The starting design was a helical minibinder of 89 residues, set against the middle component of a three-component ABC system from Hymenobacter (possibly a single domain of it).

Target: MAQPNDKYLFNNTAIGLVGILSTLQKSNGIDIANFLLISPLLLHAETLKFLRTPNVRIRSIEEFLVKSPKTFINFPDRYESLLSMSFNCLTIAIEAGYLILNNNFVYPTEKLLKYKFHSKLGLRANELTKAAAKLAHLLAANSNTLYLNLRINL

Starting design: MSKKEKEKAKQIKKLTKRNFDVILKQIDDLEKDGDFDDEEKKKIKKARKRIKRLKKEDDDEEVDSVSTSIDRFKSYVSDIMEILFDILL

Folding the sequences together gives this model.
Amino acid sequence: MAQPNDKYLFNNTAIGLVGILSTLQKSNGIDIANFLLISPLLLHAETLKFLRTPNVRIRSIEEFLVKSPKTFINFPDRYESLLSMSFNCLTIAIEAGYLILNNNFVYPTEKLLKYKFHSKLGLRANELTKAAAKLAHLLAANSNTLYLNLRINL
Amino acid sequence: MSKKEKEKAKQIKKLTKRNFDVILKQIDDLEKDGDFDDEEKKKIKKARKRIKRLKKEDDDEEVDSVSTSIDRFKSYVSDIMEILFDILL
């Protein structure tokens, strides 16, 4: 991994921002608690492989645990290790006008809704965009219900 | 409240503390490794103090319900974002 040496709370990658923005683009808003789950779910190779499988649908966190238990191996560690990146990506996205934070929800702006993720982003970004749509529906759920049913200690 | 629900509420409170601790460490690392002028250093110091105050407020709150714990978690994460935004701008 590259060693960024800058003076900001930025330890971002372009791929992290693509994952977050493509997920929010497919949603009507995601509460901040569920927003923090985007990166540890989406930036995990086994999870991405599962989500881009044809005909895969994930309607609840319980279904996700059953259908893709590998997604949740070491999930607390992945959550913690990507937490700083999630905060940094949100800061960048708000400053760039792609997202807003209001009443504990993260919403896409018109700028993001009009944005087109081109094929020139590479294969990894295209995979993230396809998986993001499936994840957006799950993470739009009420966070009280989602977290109550998450059987893993974060 | 059932034993299962009480345990989950405690887990959410620990998650809130984890978020505070990760961000406090990130701020410490930033201040140590960054090349900041005096004005920027003041902003970082103020942000650290604000985050520590929020963490103490959370420490003083009792565990009531899963719903209350999640609502507090969301509110504190949003507060962290506002503080970080003030550092960057």

The binder's first and third helices lay across a largely helical face of the target. The first ran from the region of target Tyr147 past Tyr79, Glu80 and Leu83. The third reached from target Asn144 over Ile32, Ala33 and Phe87 to Glu95. All structures and outcomes here were computed, not measured, with effects on binding inferred from the predicted interfaces. Edited residues always belong to the binder, and their contact partners to the target. The starting design served as the first working design.

## Design 1

Alanine went in place of Lys4, which lay near the like charge of target Arg151, and tryptophan in place of Arg18, which formed a salt bridge with Glu80. The pair was predicted to destabilize the complex severely. No reliable pose emerged. Losing the salt bridge may have outweighed any relief of repulsion, though the edits were not separated.

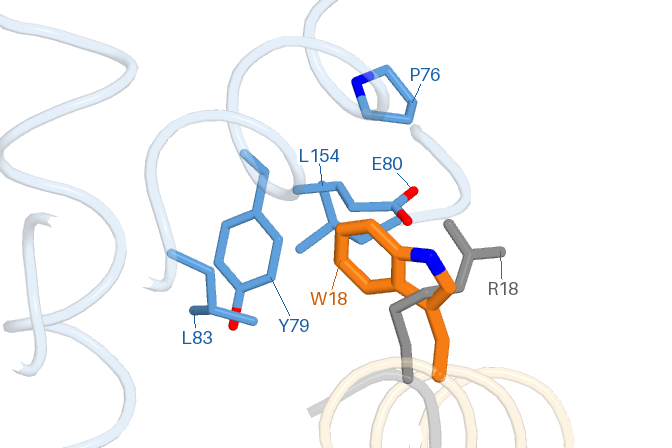
Tryptophan in place of Arg18, overlaid on the earlier pose near target Tyr79, Glu80 and Leu83, with the old side chain gray, the new one orange and target residues blue. Each close-up shows one of several predicted models, with close polar atoms joined by dashes; the text goes by what most predictions agree on, which may be fewer bonds.

## Design 2

This design had threonine in place of Ile27, which lacked a steady partner, and glutamine in place of Ser67, which hydrogen-bonded to target Asn144. The predicted effect was strongly deleterious, leaving the binder's placement uncertain. Glutamine may have been too long for that bond, or threonine may have weakened the binder's fold.

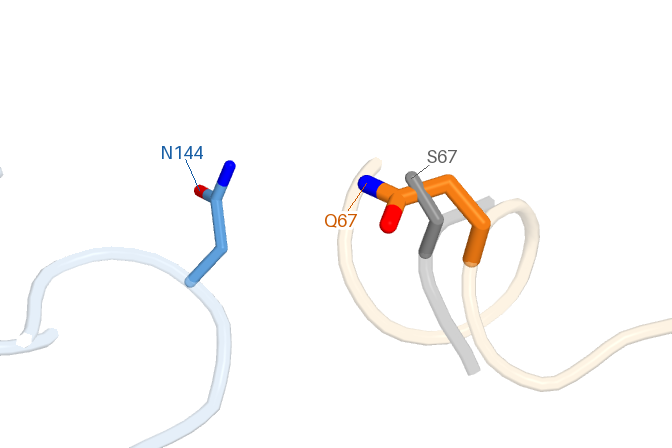
Glutamine in place of Ser67, beside target Asn144.

## Design 3

Alanine in place of Met81 shortened a side chain that nestled among target Phe87, Leu90, Thr91 and Leu101. The edit was predicted to destabilize the complex. Alanine reached only Phe87, and binder Lys8 lost its hydrogen bonds to the target backbone. Reduced packing probably cost something in this setting.

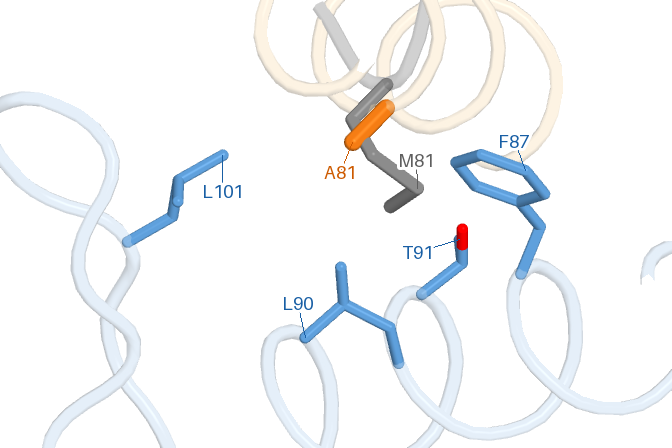
Alanine in place of Met81, with target Phe87, Leu90, Thr91 and Leu101.

## Design 4

The sole edit was alanine in place of Leu30, which only grazed target Lys7. It was predicted to be highly deleterious, and no dependable pose remained. So faint a contact does not explain this; the leucine may have supported the binder's own fold.

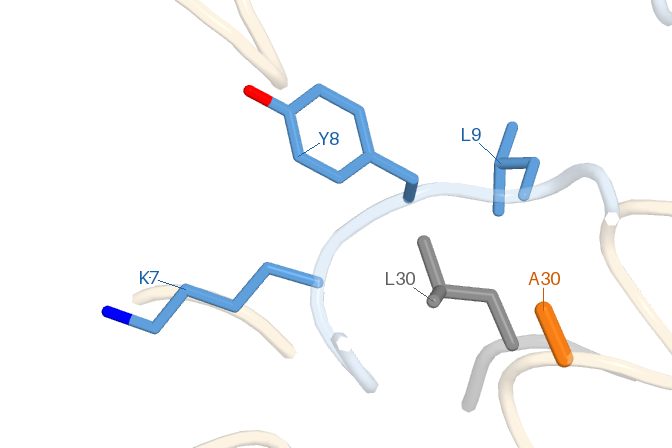
Alanine in place of Leu30, near target Lys7, Tyr8 and Leu9.

## Design 5

Leucine went in place of both Val77, which touched target Ile32, Leu36 and Phe87, and Ile80, which touched Phe87. Together they were predicted to stabilize the complex greatly, and this became the working design. Leu77 contacted Ile32, Ala33 and Leu36, while Leu80 stayed on Phe87. Binder Ile23 gained Leu83 and Ser84, although Lys8 lost its bonds to the target backbone. Leucine suits helices and may have fitted this nonpolar surface better, but neither edit can be credited alone.

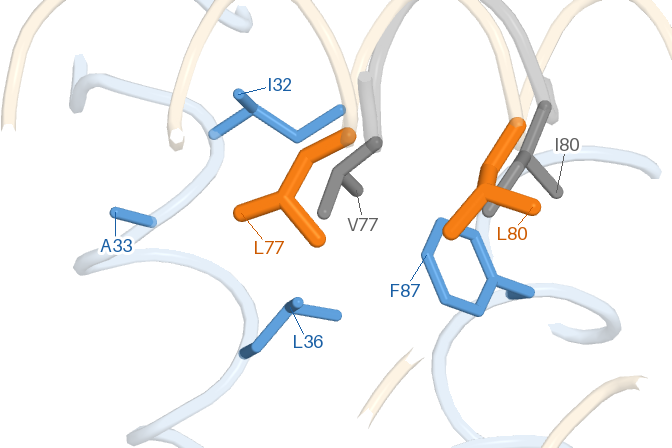
Leucines in place of Val77 and Ile80, against target Ile32, Ala33, Leu36 and Phe87.

## Design 6

Serine was tried in place of Asp71, which just brushed target Asn104. The prediction was deleterious. Serine had no steady partner, and packing shifted elsewhere, with binder Ile23 leaving Leu83 and Ser84. The local contacts offer no clear reason.

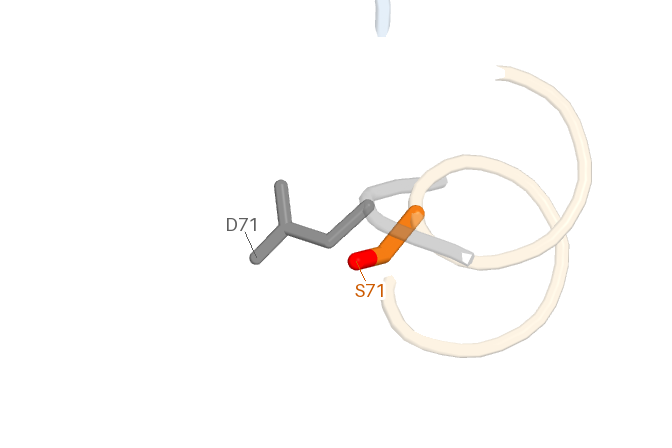
Serine in place of Asp71, with no target residue close enough to draw.

## Design 7

Leucine in place of Phe73 removed a ring that rested against target Ala33 and Tyr147. Marked destabilization of the complex was predicted. Leucine kept Tyr147 but lost Ala33, suggesting that the larger, flat ring was needed to span them.

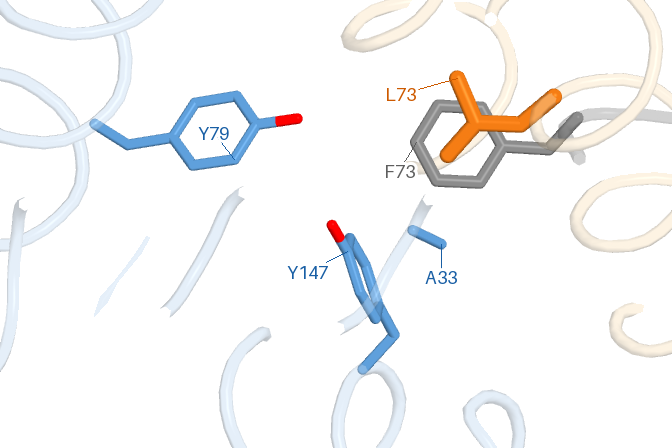
Leucine in place of Phe73, with target Ala33, Tyr79 and Tyr147.

## Design 8

Methionine went in place of Gln11, which skimmed target Leu148; phenylalanine in place of Leu15, which lay against Tyr147 and Ile152; and alanine in place of Arg18, the partner of Glu80. The set was predicted to be strongly deleterious and gave no trustworthy pose. As in design 1, the salt bridge was removed, but crowding by phenylalanine could also have contributed.

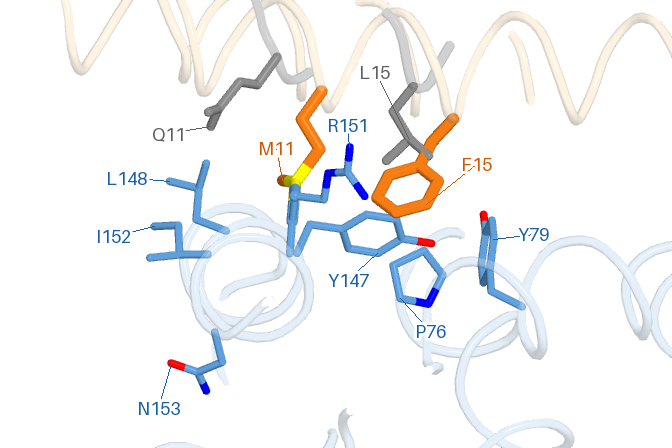
Phenylalanine in place of Leu15 and methionine in place of Gln11, near target Tyr147, Leu148 and Ile152.

## Design 9

This design put leucine in place of Ile12, which touched target Leu148, and valine in place of Leu88, which touched Asn88 and Thr91. It also had arginine in place of Lys74, which contacted Asn104 and formed a salt bridge with Asp31. The combination was predicted to destabilize the complex badly, and the pose became unreliable. Each edit conserved chemistry, so shape probably mattered at one or more of these sites.

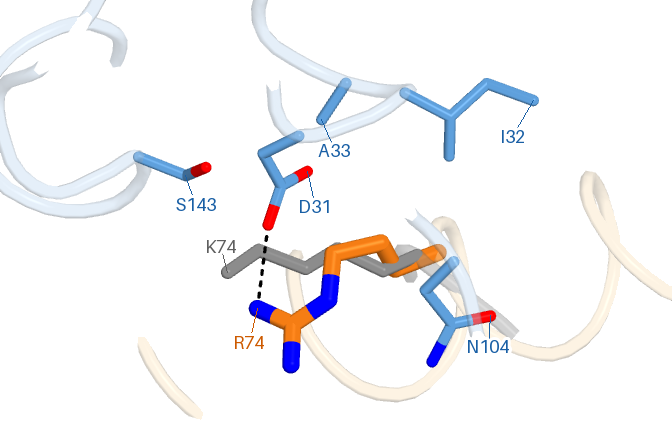
Arginine in place of Lys74, among target Asp31, Ile32, Ala33, Asn104 and Ser143.

## Design 10

Threonine went in place of Ile12, on target Leu148, and tyrosine in place of Phe85, on Thr91 and Ile94. A large deleterious effect was predicted, with no credible pose. Both edits brought hydroxyl groups to nonpolar contacts. Ile12 was also changed in design 9, which casts suspicion on its replacement without isolating it.

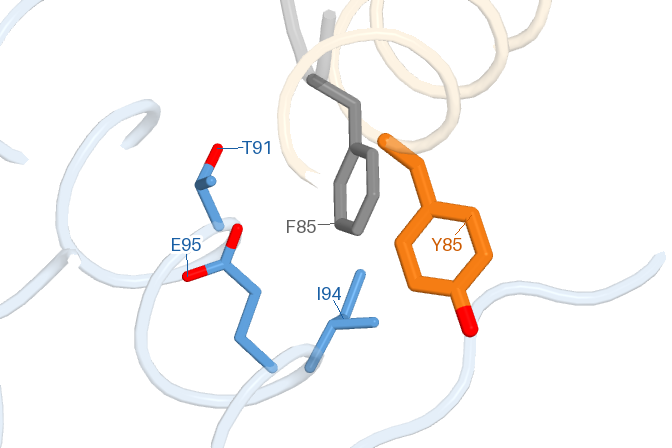
Tyrosine in place of Phe85, near target Thr91, Ile94 and Glu95.

## Design 11

Arginine was tried in place of Phe85, the ring lying on target Thr91 and Ile94. This edit was predicted to be beneficial and joined the working design. Arg85 formed a salt bridge with Glu95, which was probably worth more than the ring's packing. The position could therefore accept a polar residue, at least one with the reach and charge to meet that glutamate.

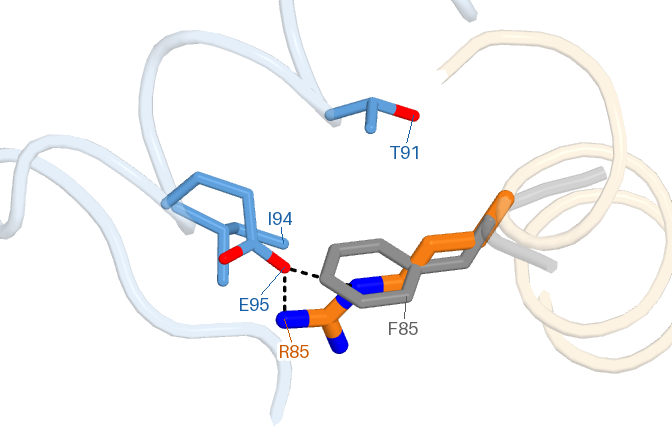
Arginine in place of Phe85, with target Thr91, Ile94 and Glu95.

## Design 12

Asparagine went in place of Gln11, then without a steady partner, and lysine in place of Leu15, which contacted target Tyr147, Ile152 and Leu154. The complex was predicted to be greatly destabilized, and the binder could not be placed reliably. Burying a charge in that nonpolar patch is a plausible cause. With design 8, this hints that the site prefers a medium-sized aliphatic residue, although both designs also changed Gln11.

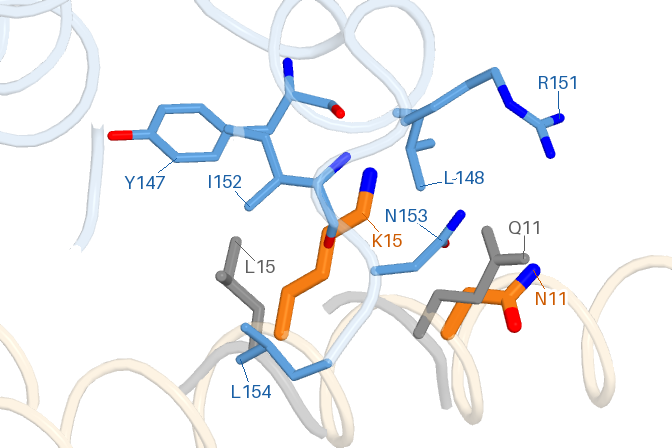
Lysine in place of Leu15 and asparagine in place of Gln11, overlaid on the earlier pose near target Tyr147, Ile152 and Leu154.

## Design 13

The edits were tyrosine in place of Ile23, which sat against target Leu83, Ser84 and Phe87, and asparagine in place of Leu89, which rested on Glu95. They were predicted to be very deleterious. Tyr23 hydrogen-bonded to the Leu83 backbone but lost Ser84, and Asn89 scarcely reached Glu95. Binder Asn19 lost its bond to Tyr79, while Arg18 and Val22 no longer packed against Glu80. The bulky ring may have displaced the first helix, though the loss at Leu89 could also matter.

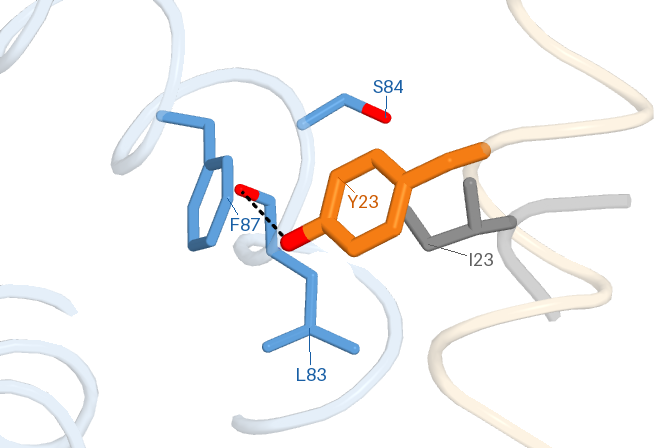
Tyrosine in place of Ile23, against target Leu83, Ser84 and Phe87.

## Design 14

Glutamate went in place of Lys8, which touched target Leu148; tyrosine in place of Gln26, which hydrogen-bonded to Ser84; and methionine in place of Ile70, which touched Asn144. The edits were predicted to stabilize the complex, and all entered the working design. Glu8 stayed on Leu148. Tyr26 lay against Phe10 and Ser84 and hydrogen-bonded to Asn88, while Met70 covered Ser143, Asn144 and Tyr147. Binder Leu30, Asp35 and Phe36 also gained contacts at target Lys7 and Tyr8. The broader interface probably helped, but no single edit can be credited.

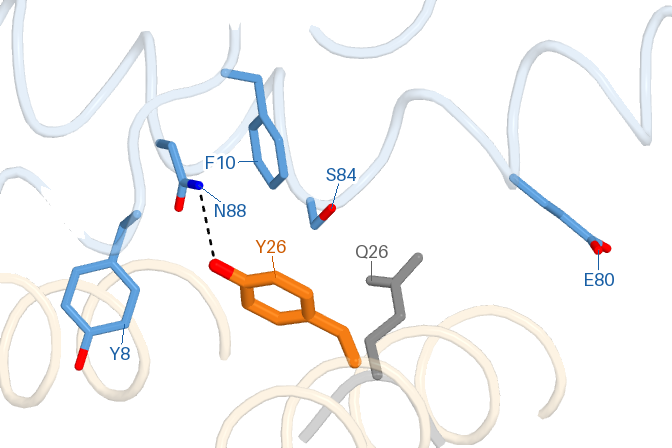
Tyrosine in place of Gln26, with target Tyr8, Phe10, Ser84 and Asn88.

## Design 15

Isoleucine went in place of Leu77, which touched target Ile32, Ala33 and Leu36, and alanine in place of Met81, which still met Phe87, Leu90, Thr91 and Leu101. The pair was predicted to be neutral and was not kept. Ile77 traded Ala33 for Phe87, and Ala81 retained only Phe87. Unlike in design 3, shortening Met81 had no evident net cost, perhaps because other edits compensated.

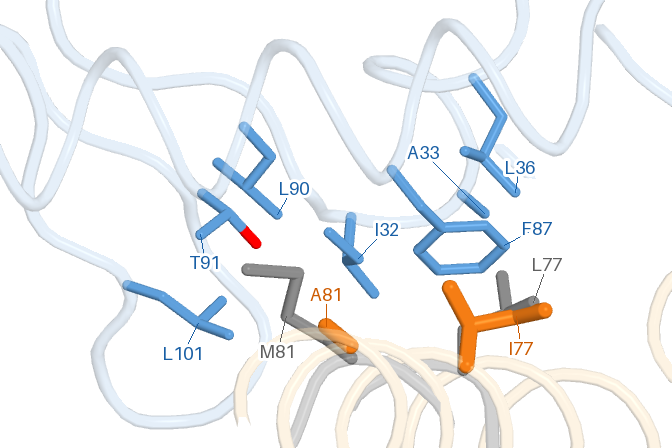
Isoleucine in place of Leu77 and alanine in place of Met81, near target Ile32, Leu36, Phe87 and Leu101.

## Design 16

Alanine in place of Met81, with the same neighbors, was paired with valine in place of Asn19, which touched target Leu83 and hydrogen-bonded to Tyr79. The predicted effect was neutral, so the working design stood. Val19 kept only Leu83, Ala81 kept only Phe87, and binder Leu30 and Phe36 left Tyr8. The broader interface may have absorbed these losses, though the contacts alone do not explain the tolerance.

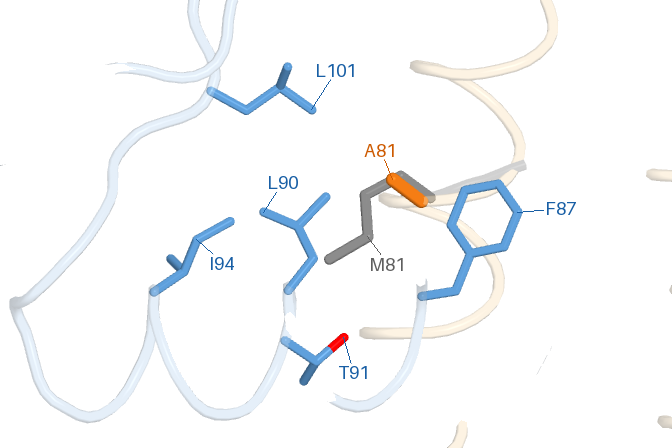
Alanine in place of Met81, near target Phe87, Leu90, Thr91, Ile94 and Leu101.

## The resulting design

Design 14 was the best overall, with a confidently modelled interface, and was predicted to stabilize the complex greatly relative to the start. It carried Glu8, Tyr26, Met70, Leu77, Leu80 and Arg85.

Final design: MSKKEKEEAKQIKKLTKRNFDVILKYIDDLEKDGDFDDEEKKKIKKARKRIKRLKKEDDDEEVDSVSTSMDRFKSYLSDLMEILRDILL

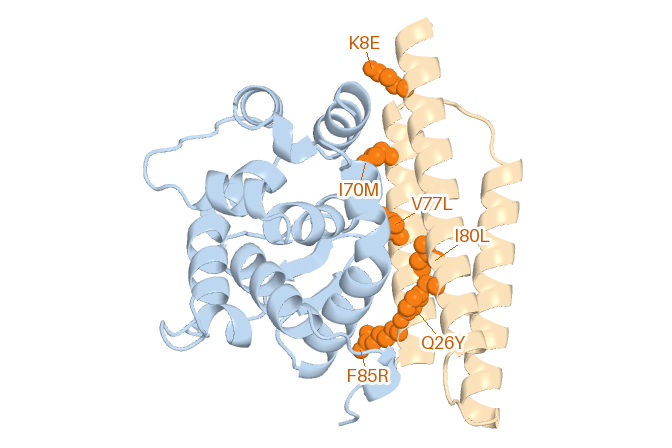
The whole final complex, with the target pale blue, the binder pale orange and side chains that differ from the start as orange spheres.

The predictions favored a nonpolar center, with binder Phe73 spanning target Ala33 and Tyr147, and leucines at binder positions 77 and 80 covering target Ile32, Leu36 and Phe87. Isoleucine at 77 and alanine at 81 were tolerated together in the broadened interface, although Met81 mattered in the starting one. On the first helix, the favored designs kept aliphatic Ile12, Leu15 and Ile23, facing target Leu148, Tyr147 and Leu83, respectively.

Around that center, the predictions favored positive side chains opposite the target's acids: Arg85 at Glu95 and, on less direct evidence, Arg18 at Glu80 and Lys74 at Asp31. Tyr26 and Met70, favored as a group with Glu8, extended coverage toward target Phe10 and Ser143.

They argued against shrinking binder Phe73 or Leu30 and against serine at 71, even though the latter two sites made little contact. From combined edits only, they also cautioned against removing Arg18, lengthening Ser67, and putting bulky rings or polar groups at positions 12, 15 and 23.